Scientist: The target is a bacterial UTP--glucose-1-phosphate uridylyltransferase: MEIKTAVIPVAGKGTRFYPVTKAVPKELLPLVDTPVIHHIVREAALAGIERIVLVTQKGKTALEDYFDSDLGDELLSKVEVIAIRQGAPKGLGHAVLRAKPVVGNEPFVVLLGDDIIDAKESVTSQLVKAYKAQGNSPVVGVMEVSEADVSKYGIVAGSAVDERTWLLSHLVEKPKAADAPSRLAIPGRYVLTPDIWEILENAKPTIGGEIQLTDSLQALAKKRKMYAYKFEGQRFDAGDKFGYLEANLHYAMKRPELRDQVRGLIARLAKETG

The starting design is a 66-residue minibinder: MSKEKIEELRRILLAAIEMQKREGEIKPDEDGIVSTVLYLHEGQYAKLEITKDGKIYLTTYDRDER

The two are predicted to dock like this:
């Protein structure tokens, strides 16, 4: 069964980029001249996604408008982008649940709107292939992180199926390093099946009123086989100032008209700090 | 807009209203009407309203006409 729908939560305020994100959604911040969200929608489109559901907030009309313009990207012309509002900010699990009316009773992909992954093969495509290879079972995309970084992510443990695939046994949202079951972190790519809906609908909020997607995935893993897949690609946290700078330098180095200038700049700055 | 698209939007928006009511995020206005919207394209929204007596209205409107 082909997966045709992706959900992209974009309702966050982007407070780590204040003041600019008071006026501009963080998902529209440019990597050189191409917004973060453009890269993410393109990743989904390369995997055959035909419909993007943006889960937004009232007042983020720039995100709605962006995909209406002539972007010069033929791949995106084949994708329908629609938006539904989350309302109160109740966490990632709630944002995903808000898309249920559009997705319906079909498998779907979730991509976080501030996570950039540059890969030869679309990471979404890699995860859809892993989903199919494991009997149409839910898949979370994972990367290995340092012990210092585990508290930033949902963390998984499982039994190795092959060099890149684990059968999940345990998932923990943002654990302290001492409590982390592994260093396999979910940056924000998921292939999910409709049986997640009941779990999300019955989920209890954490302190602060948020419904965590990772907790619902842990509940689903107790009911059915789920897998982690260690994708191939270079990941950047564009929701973080340093990650945003890294992504910009990365993409600038890929532009033939900028590459030598960027190399020269890096070499000069390295001497000045030495 | 095709009849098929209209029926799809109606199904989506009805399901969205039911979810949002169950979550306590929307409630009837002064006239007993509940509604929700979906962004379509080119500044246009689809809006579904359910009246106090259960009648259902699906309309589209431009952002600037809200």
């Amino acid at each position: 069964m082909e997966i045709k729908t992706a959900v992209i939560p974009v309702a966050g305020k982007g407070t780590r980029f204040y003041p600019v994100t008071k006026a501009v959604p963080k998902e529209l911040l440019p990597l050189v001249d191409t917004p973060v969200i453009h890269h993410i929608v393109r990743e989904a489109a390369l995997a055959g996604i035909e419909r993007i559901v943006l889960v937004t907030q009232k007042g983020k009309t720039a995100l709605e408008d962006y995909f209406d313009s002539d972007l010069g990207d033929e791949l995106l012309s084949k994708v329908e982008v629609i938006a539904i509002r989350q309302g109160a900010p109740k966490g990632l699990g709630h944002a995903v649940l808000r898309a249920k009316p559009v997705v319906g009773n079909e498998p779907f992909v979730v991509l976080l709107g501030d996570d950039i992954i540059d890969a030869k093969e679309s990471v979404t495509s890699q995860l859809v292939k892993a989903y199919k290879a494991q009997g149409n079972s839910p898949v979370v995309g994972v990367m290995e992180v340092s012990e210092a970084d585990v508290s930033k992510y949902g963390i998984v443990a499982g039994s190795a199926v092959d060099e890149r695939t684990w059968l999940l046994s345990h998932l923990v949202e943002k654990p302290k390093a001492a409590d982390a079951p592994s260093r396999l972190a979910i940056p924000g790519r998921y292939v999910l099946t409709p049986d997640i809906w009941e779990i999300l609908e019955n989920a209890k909020p954490t302190i602060g009123g948020e419904i965590q997607l990772t907790d619902s995935l842990q509940a689903l893993a107790k009911k059915r086989k789920m897998y982690a897949y260690k994708f191939e690609g270079q990941r950047f946290d564009a929701g973080d100032k340093f990650g945003y700078l890294e992504a910009n330098l990365h993409y600038a180095m890929k532009r033939p008209e900028l590459r030598d200038q960027v190399r020269g700049l890096i070499a000069r700055l390295a001497k000045e700090t030495g | 807009m095709s009849k098929e698209k209209i029926e799809e939007l109606r199904r989506i928006l009805l399901a969205a209203i039911e979810m949002q009511k169950r979550e306590g995020e929307i409630k009837p206005d002064e006239d007993g009407i509940v509604s929700t919207v979906l962004y379509l394209h080119e500044g246009q929204y689809a809006k579904l309203e359910i009246t106090k007596d259960g009648k259902i209205y699906l309309t589209t409107y431009d952002r600037d006409e809200r």

Where does it sit?

Colleague: The structures are models, and every outcome is predicted from them rather than measured. The binder's first helix lies across target Pro101 and Val102, with charged contacts to target Arg51 and Glu80 at one end and Arg98 at the other. Its first strand pairs with the target strand around Ala83, beside the target's acidic Glu64 and Asp68.

Scientist: What does K5W do, early in the first helix?

Colleague: It is computed to be strongly unfavorable. Binder Lys5 forms a salt bridge with target Glu80, despite the like charge of target Arg51 nearby. Tryptophan is bulky and cannot supply that charge, but this candidate has no reliable placement on the target, so the cause is uncertain.

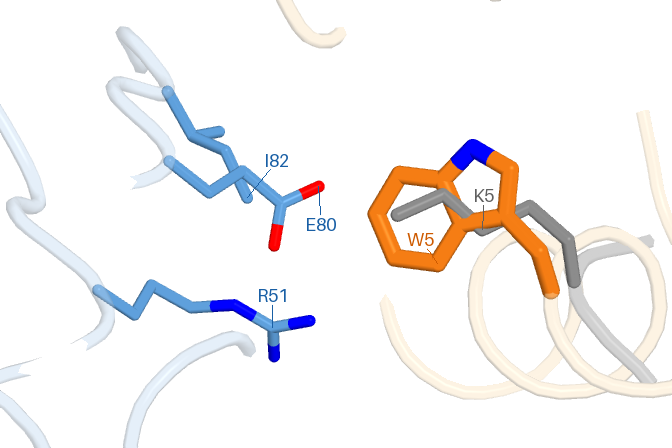
K5W beside target Arg51, Glu80 and Ile82, with the old side chain gray, the new one orange and target residues blue. In every panel, a dashed line is a polar contact in that particular model; the text goes by what most predictions agree on, which may be fewer bonds.

Scientist: And L38R, on the first strand?

Colleague: That mutation is computed to be strongly favorable. Binder Leu38 rests against target Ile82 and Ile84. Arg38 instead forms salt bridges with target Glu64 and Asp65, and its backbone pairs with target Ala83, as binder Tyr39 does in the starting design. The binder shifts, bringing its Asp29 and Glu30 to target Lys58 and its Val37 to target Ile84, while some helix packing is lost. A positive charge plausibly suits this acidic patch and helps set the strand's alignment. This candidate becomes the parent, the design that receives further mutations until another improves on it.

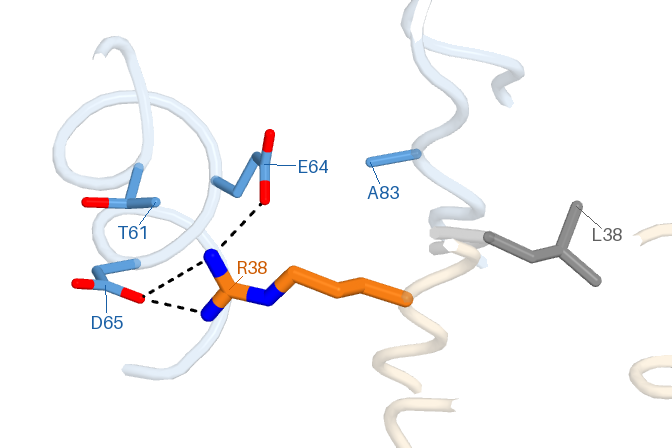
L38R with target Glu64, Asp65 and Ala83, the old binder laid onto the new pose.

Scientist: How about I12F, M19I and E23M in the helix, with V37I in the first strand?

Colleague: Together they are computed to be highly unfavorable. In the parent, Ile12 and Met19 cover the surface around target Pro101, and Val37 meets target Ile84. Binder Glu23 pairs with target Lys90 and Arg98 and hydrogen-bonds to target His94. Altered shapes or the lost charge could matter, but no dependable pose emerges and no single mutation can be blamed.

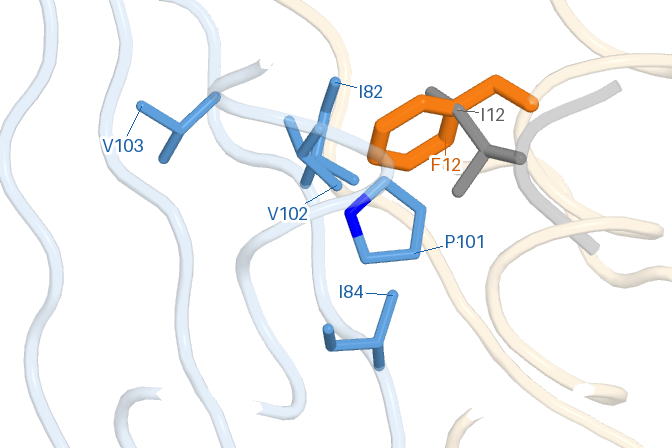
I12F laid onto the earlier pose, near target Ile82, Ile84, Pro101 and Val102.

Scientist: What of I12L and A15M in the helix, E30D in the following loop and Y39R in the strand?

Colleague: This set is computed to be very unfavorable, and its placement is uncertain. The parent's Ile12 and Ala15 touch target Pro101, its Glu30 pairs with target Lys58, and its Tyr39 lies against target Glu80 and Ile82, hydrogen-bonding to the former. Crowding by methionine or loss of the aromatic ring might contribute, though neither is isolated.

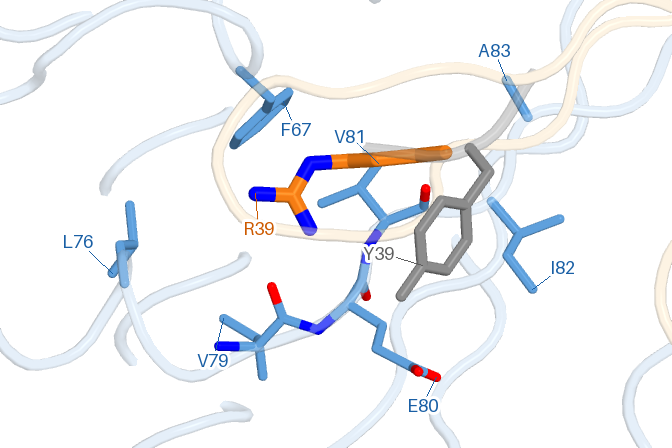
Y39R laid onto the earlier pose, near target Glu80, Val81 and Ile82.

Scientist: What happens with R38I?

Colleague: The result is computed to be strongly unfavorable. Binder Ile38 only grazes target Ile82, Ala83 and Val102, giving up arginine's salt bridges and backbone pairing. The binder moves, and its loop leaves target Lys58. A nonpolar side chain seems unable to hold the strand beside the acidic patch.

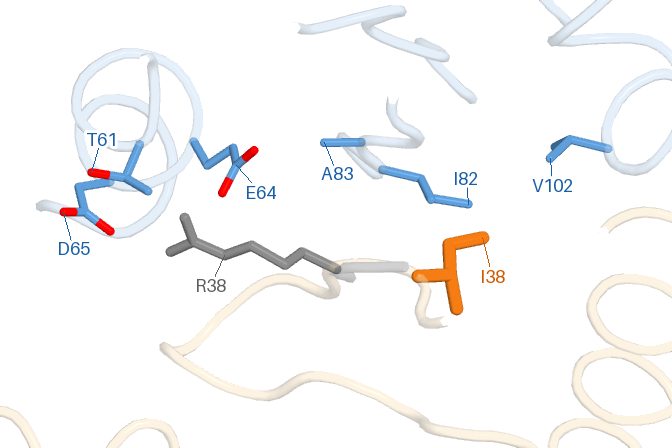
R38I among target Glu64, Asp65, Ile82, Ala83 and Val102.

Scientist: And K5R, in the helix?

Colleague: It is computed to be neutral, so the parent keeps lysine. Binder Arg5 preserves the salt bridge to target Glu80 and remains near target Arg51, suggesting that either positive side chain serves. A new bridge from binder Asp29 to target Arg85 brings no evident benefit.

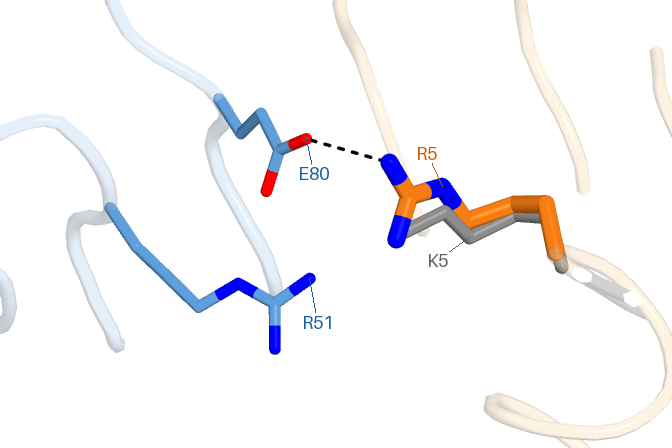
K5R beside target Arg51 and Glu80.

Scientist: What about E42R, in the loop after the first strand?

Colleague: This one is computed to be favorable and joins the parent. Binder Glu42 only brushes target Ser77, and Arg42 is similarly marginal against target Ser77 and Lys78. These contacts do not explain the gain.

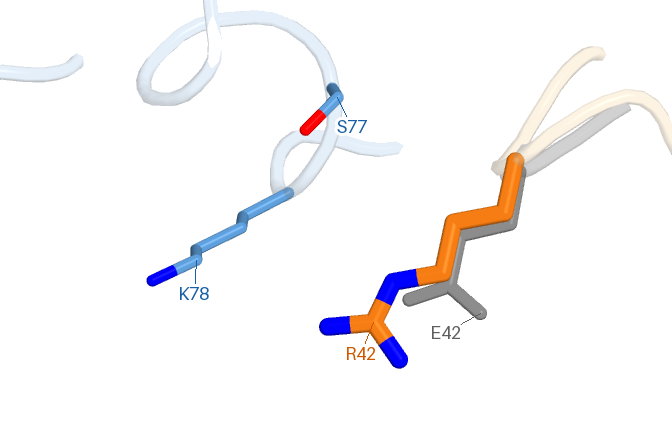
E42R near target Ser77 and Lys78.

Scientist: How does R38T fare?

Colleague: It is computed to be unfavorable by a wide margin. Binder Thr38 hydrogen-bonds to the backbone of target Ala83, but the backbone-to-backbone pairing and arginine's bridge to target Glu64 disappear. The pose shifts, separating binder Glu30 from target Lys58 and breaking the hydrogen bond from binder Tyr39 to target Glu80. In this parent, threonine apparently cannot maintain the alignment.

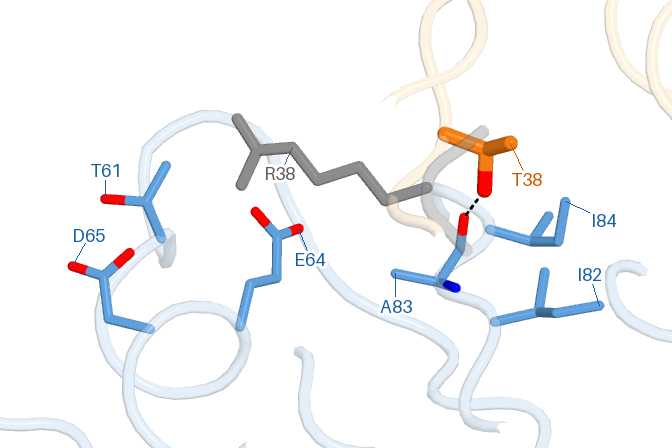
R38T with target Glu64, Asp65, Ile82, Ala83 and Ile84.

Scientist: And R38L, restoring the starting residue?

Colleague: The reversal is computed to be strongly unfavorable. Binder Leu38 returns to target Ile82 and Ile84, and the shifted helix regains some packing. Position 38 loses its links to target Glu64 and Ala83, however, and the loop loses its bridge to target Lys58. The recovered packing appears to be a poor exchange.

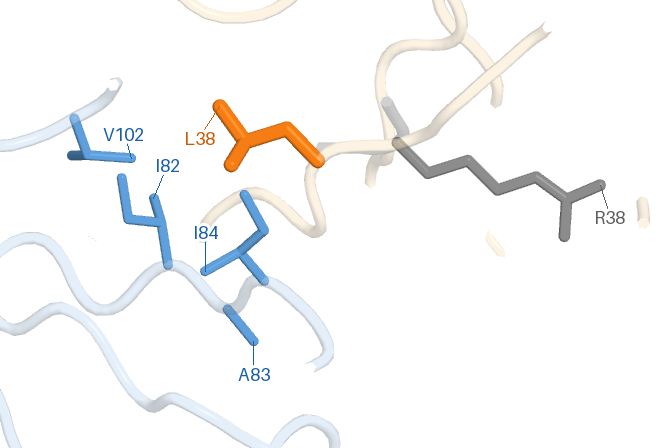
R38L with target Ile82, Ala83 and Ile84, the old binder laid onto the new pose.

Scientist: What if the loop mutations E25Y and R63D come with Y39H and L40F in the strand?

Colleague: The combination is computed to be neutral and is not kept. Binder Phe40 retains leucine's contacts with target Asp68 and Val81 and adds target Glu64 and Phe67, while binder His39 preserves tyrosine's contacts. Binder Tyr25 trades salt bridges with target Lys90 and Arg98 for packing against target Gly87 and Ala88. Binder Asp63 loses arginine's hold on target Asp68, which binder Arg66 now engages. Gains and losses may cancel.

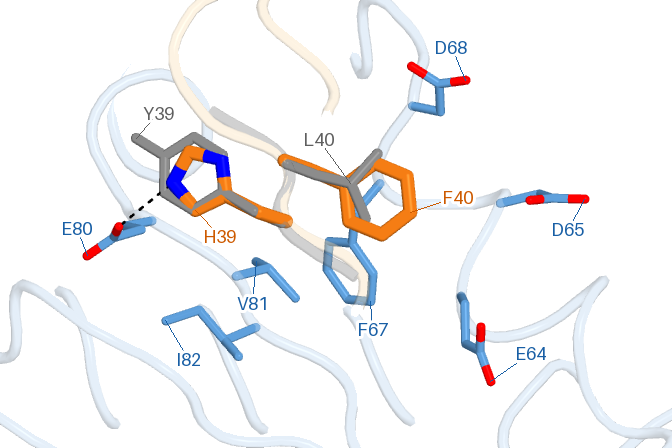
L40F and Y39H with target Glu64, Phe67, Asp68, Glu80, Val81 and Ile82.

Scientist: What does E25D do alone?

Colleague: Its effect is computed to be negligible, and Glu25 stays in the parent. The shorter aspartate loses target Lys90 but keeps the bridge to target Arg98 and the hydrogen bond to the backbone of target Ala88. Those two may suffice.

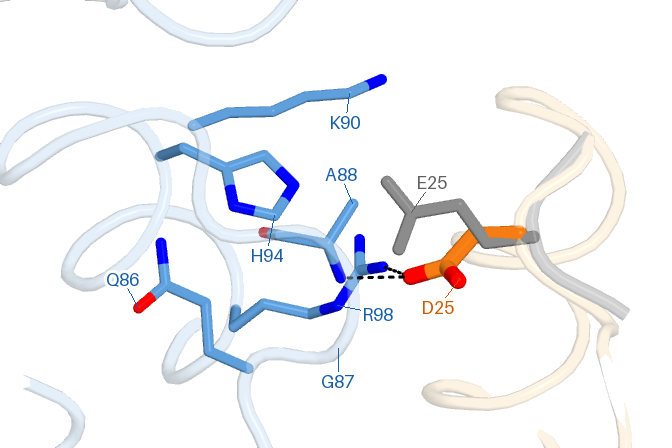
E25D near target Ala88, Lys90 and Arg98.

Scientist: And E30P, also in a loop?

Colleague: That is computed to be neutral too, leaving the parent unchanged. Proline removes the salt bridge to target Lys58 and makes no lasting contact of its own. The bridge therefore looks dispensable, and its loss probably does not explain the outcomes at binder position 38.

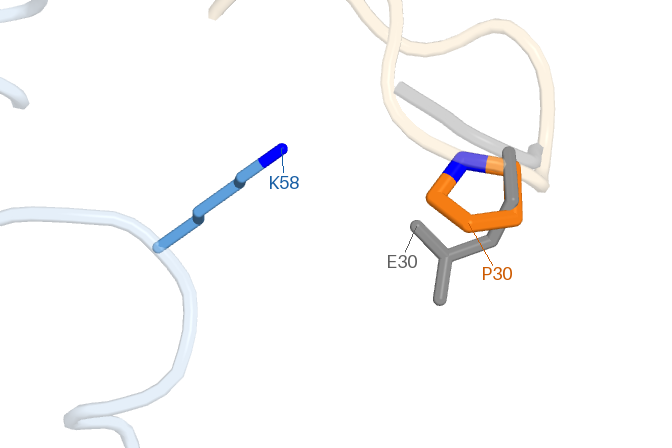
E30P beside target Lys58.

Scientist: How about K5Q?

Colleague: Glutamine there is computed to be unfavorable. Binder Gln5 has no persistent target contact, although binder Met19 gains packing against target Arg98. With lysine and arginine comparable and both uncharged replacements worse, the bridge to target Glu80 seems to outweigh any repulsion from target Arg51.

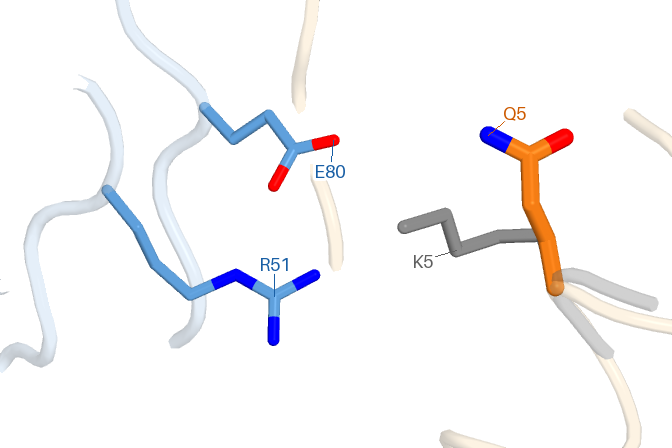
K5Q with target Arg51 and Glu80.

Scientist: What about R63Y, in the loop near the binder's end?

Colleague: The candidate is computed to be unfavorable. Binder Arg63 lies against target Asp68 and hydrogen-bonds to its backbone, whereas Tyr63 finds no stable partner. Losing that contact is a plausible cost. The neutral candidate containing R63D loses it too, but there binder Arg66 or the accompanying mutations may compensate.

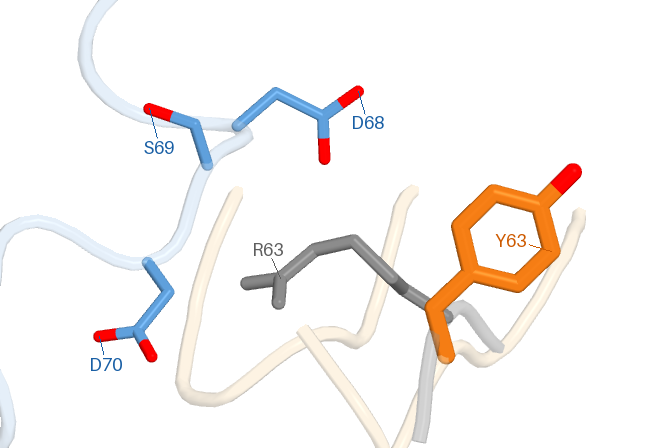
R63Y near target Asp68, Ser69 and Asp70.

Scientist: And A15S, in the middle of the helix?

Colleague: It is computed to make little difference and is not carried forward. Serine touches target Pro101 as alanine does, probably because both are small. The helix gains some packing, while binder Val37 leaves target Ile84.

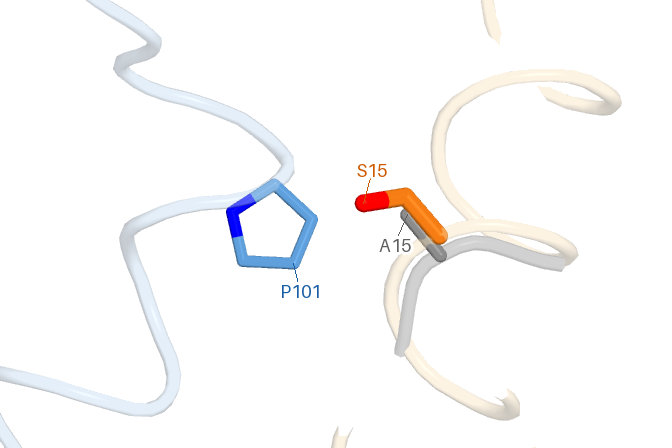
A15S against target Pro101.

Scientist: What comes of E8W, on the same helix?

Colleague: The swap is computed to be neutral, so the parent retains Glu8. A salt bridge with target Arg51 gives way to packing against target Arg51, Ile82 and Val102. The broad ring may repay roughly what the lost charge costs.

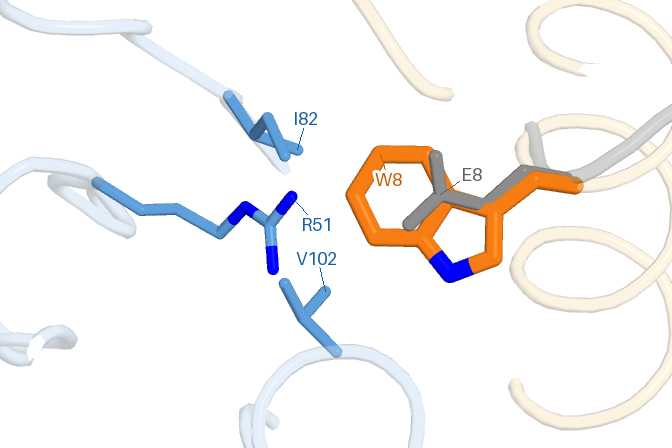
E8W with target Arg51, Ile82 and Val102.

Scientist: How about A16L in the helix, R38T and L40F in the first strand, and T59E in the third?

Colleague: Together they are computed to be favorable, and all are kept. Binder Ala16 scarcely reaches target Pro101, whereas Leu16 nestles against target Ile84, Arg98 and Pro101. Binder Phe40 again adds target Glu64 and Phe67 to leucine's contacts. Binder Thr38 now preserves the backbone pairing with target Ala83 and replaces arginine's salt bridge to target Glu64 with a hydrogen bond. Binder position 59 has no consistent contact before or after, and binder Val37 loses target Ile84.

Since R38T alone is strongly unfavorable, its surroundings matter. The added packing may hold the strand where threonine can reach target Glu64, but no single mutation can take the credit.

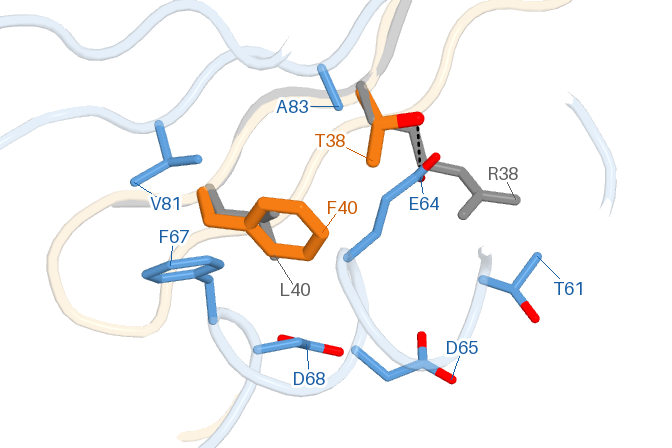
L40F and R38T with target Glu64, Phe67, Asp68, Val81 and Ala83.

Scientist: Which design is best overall?

Colleague: The one carrying A16L, L38T, L40F, E42R and T59E relative to the start. It is computed to be far more favorable than the starting design, with a confidently predicted interface: MSKEKIEELRRILLALIEMQKREGEIKPDEDGIVSTVTYFHRGQYAKLEITKDGKIYLETYDRDER

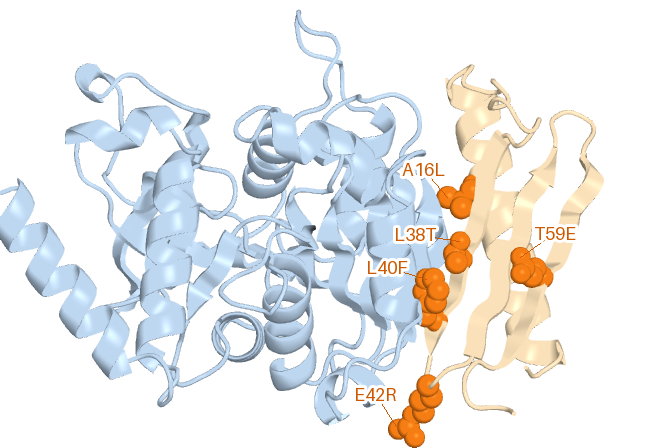
The final complex, with the target pale blue, the binder pale orange and side chains that differ from the start as orange spheres.

Scientist: So what does this target want from a binder?

Colleague: The predictions favor a binder strand whose backbone pairs with target Ala83 at position 38 and target Val81 at position 40. The side chain at 38 does best when it engages target Glu64, as arginine does, or as threonine does alongside its companion mutations. Binder Tyr39 covers target Glu80 and Ile82, and position 40 takes leucine or phenylalanine. On the helix, the favored design surrounds target Pro101 with nonpolar residues at 12, 16 and 19 and a small one at 15.

Around that core, the predictions favor a positive charge at binder position 5 for target Glu80, arginine at 63 for target Asp68, and arginine over glutamate at 42 for unclear reasons. Acidic binder residues at 23 and 25 face target Arg98, while binder positions 8, 25 and 30 allow some variation. The predictions argue against leucine or isoleucine at 38, threonine introduced there alone, an uncharged residue at 5 and tyrosine at 63.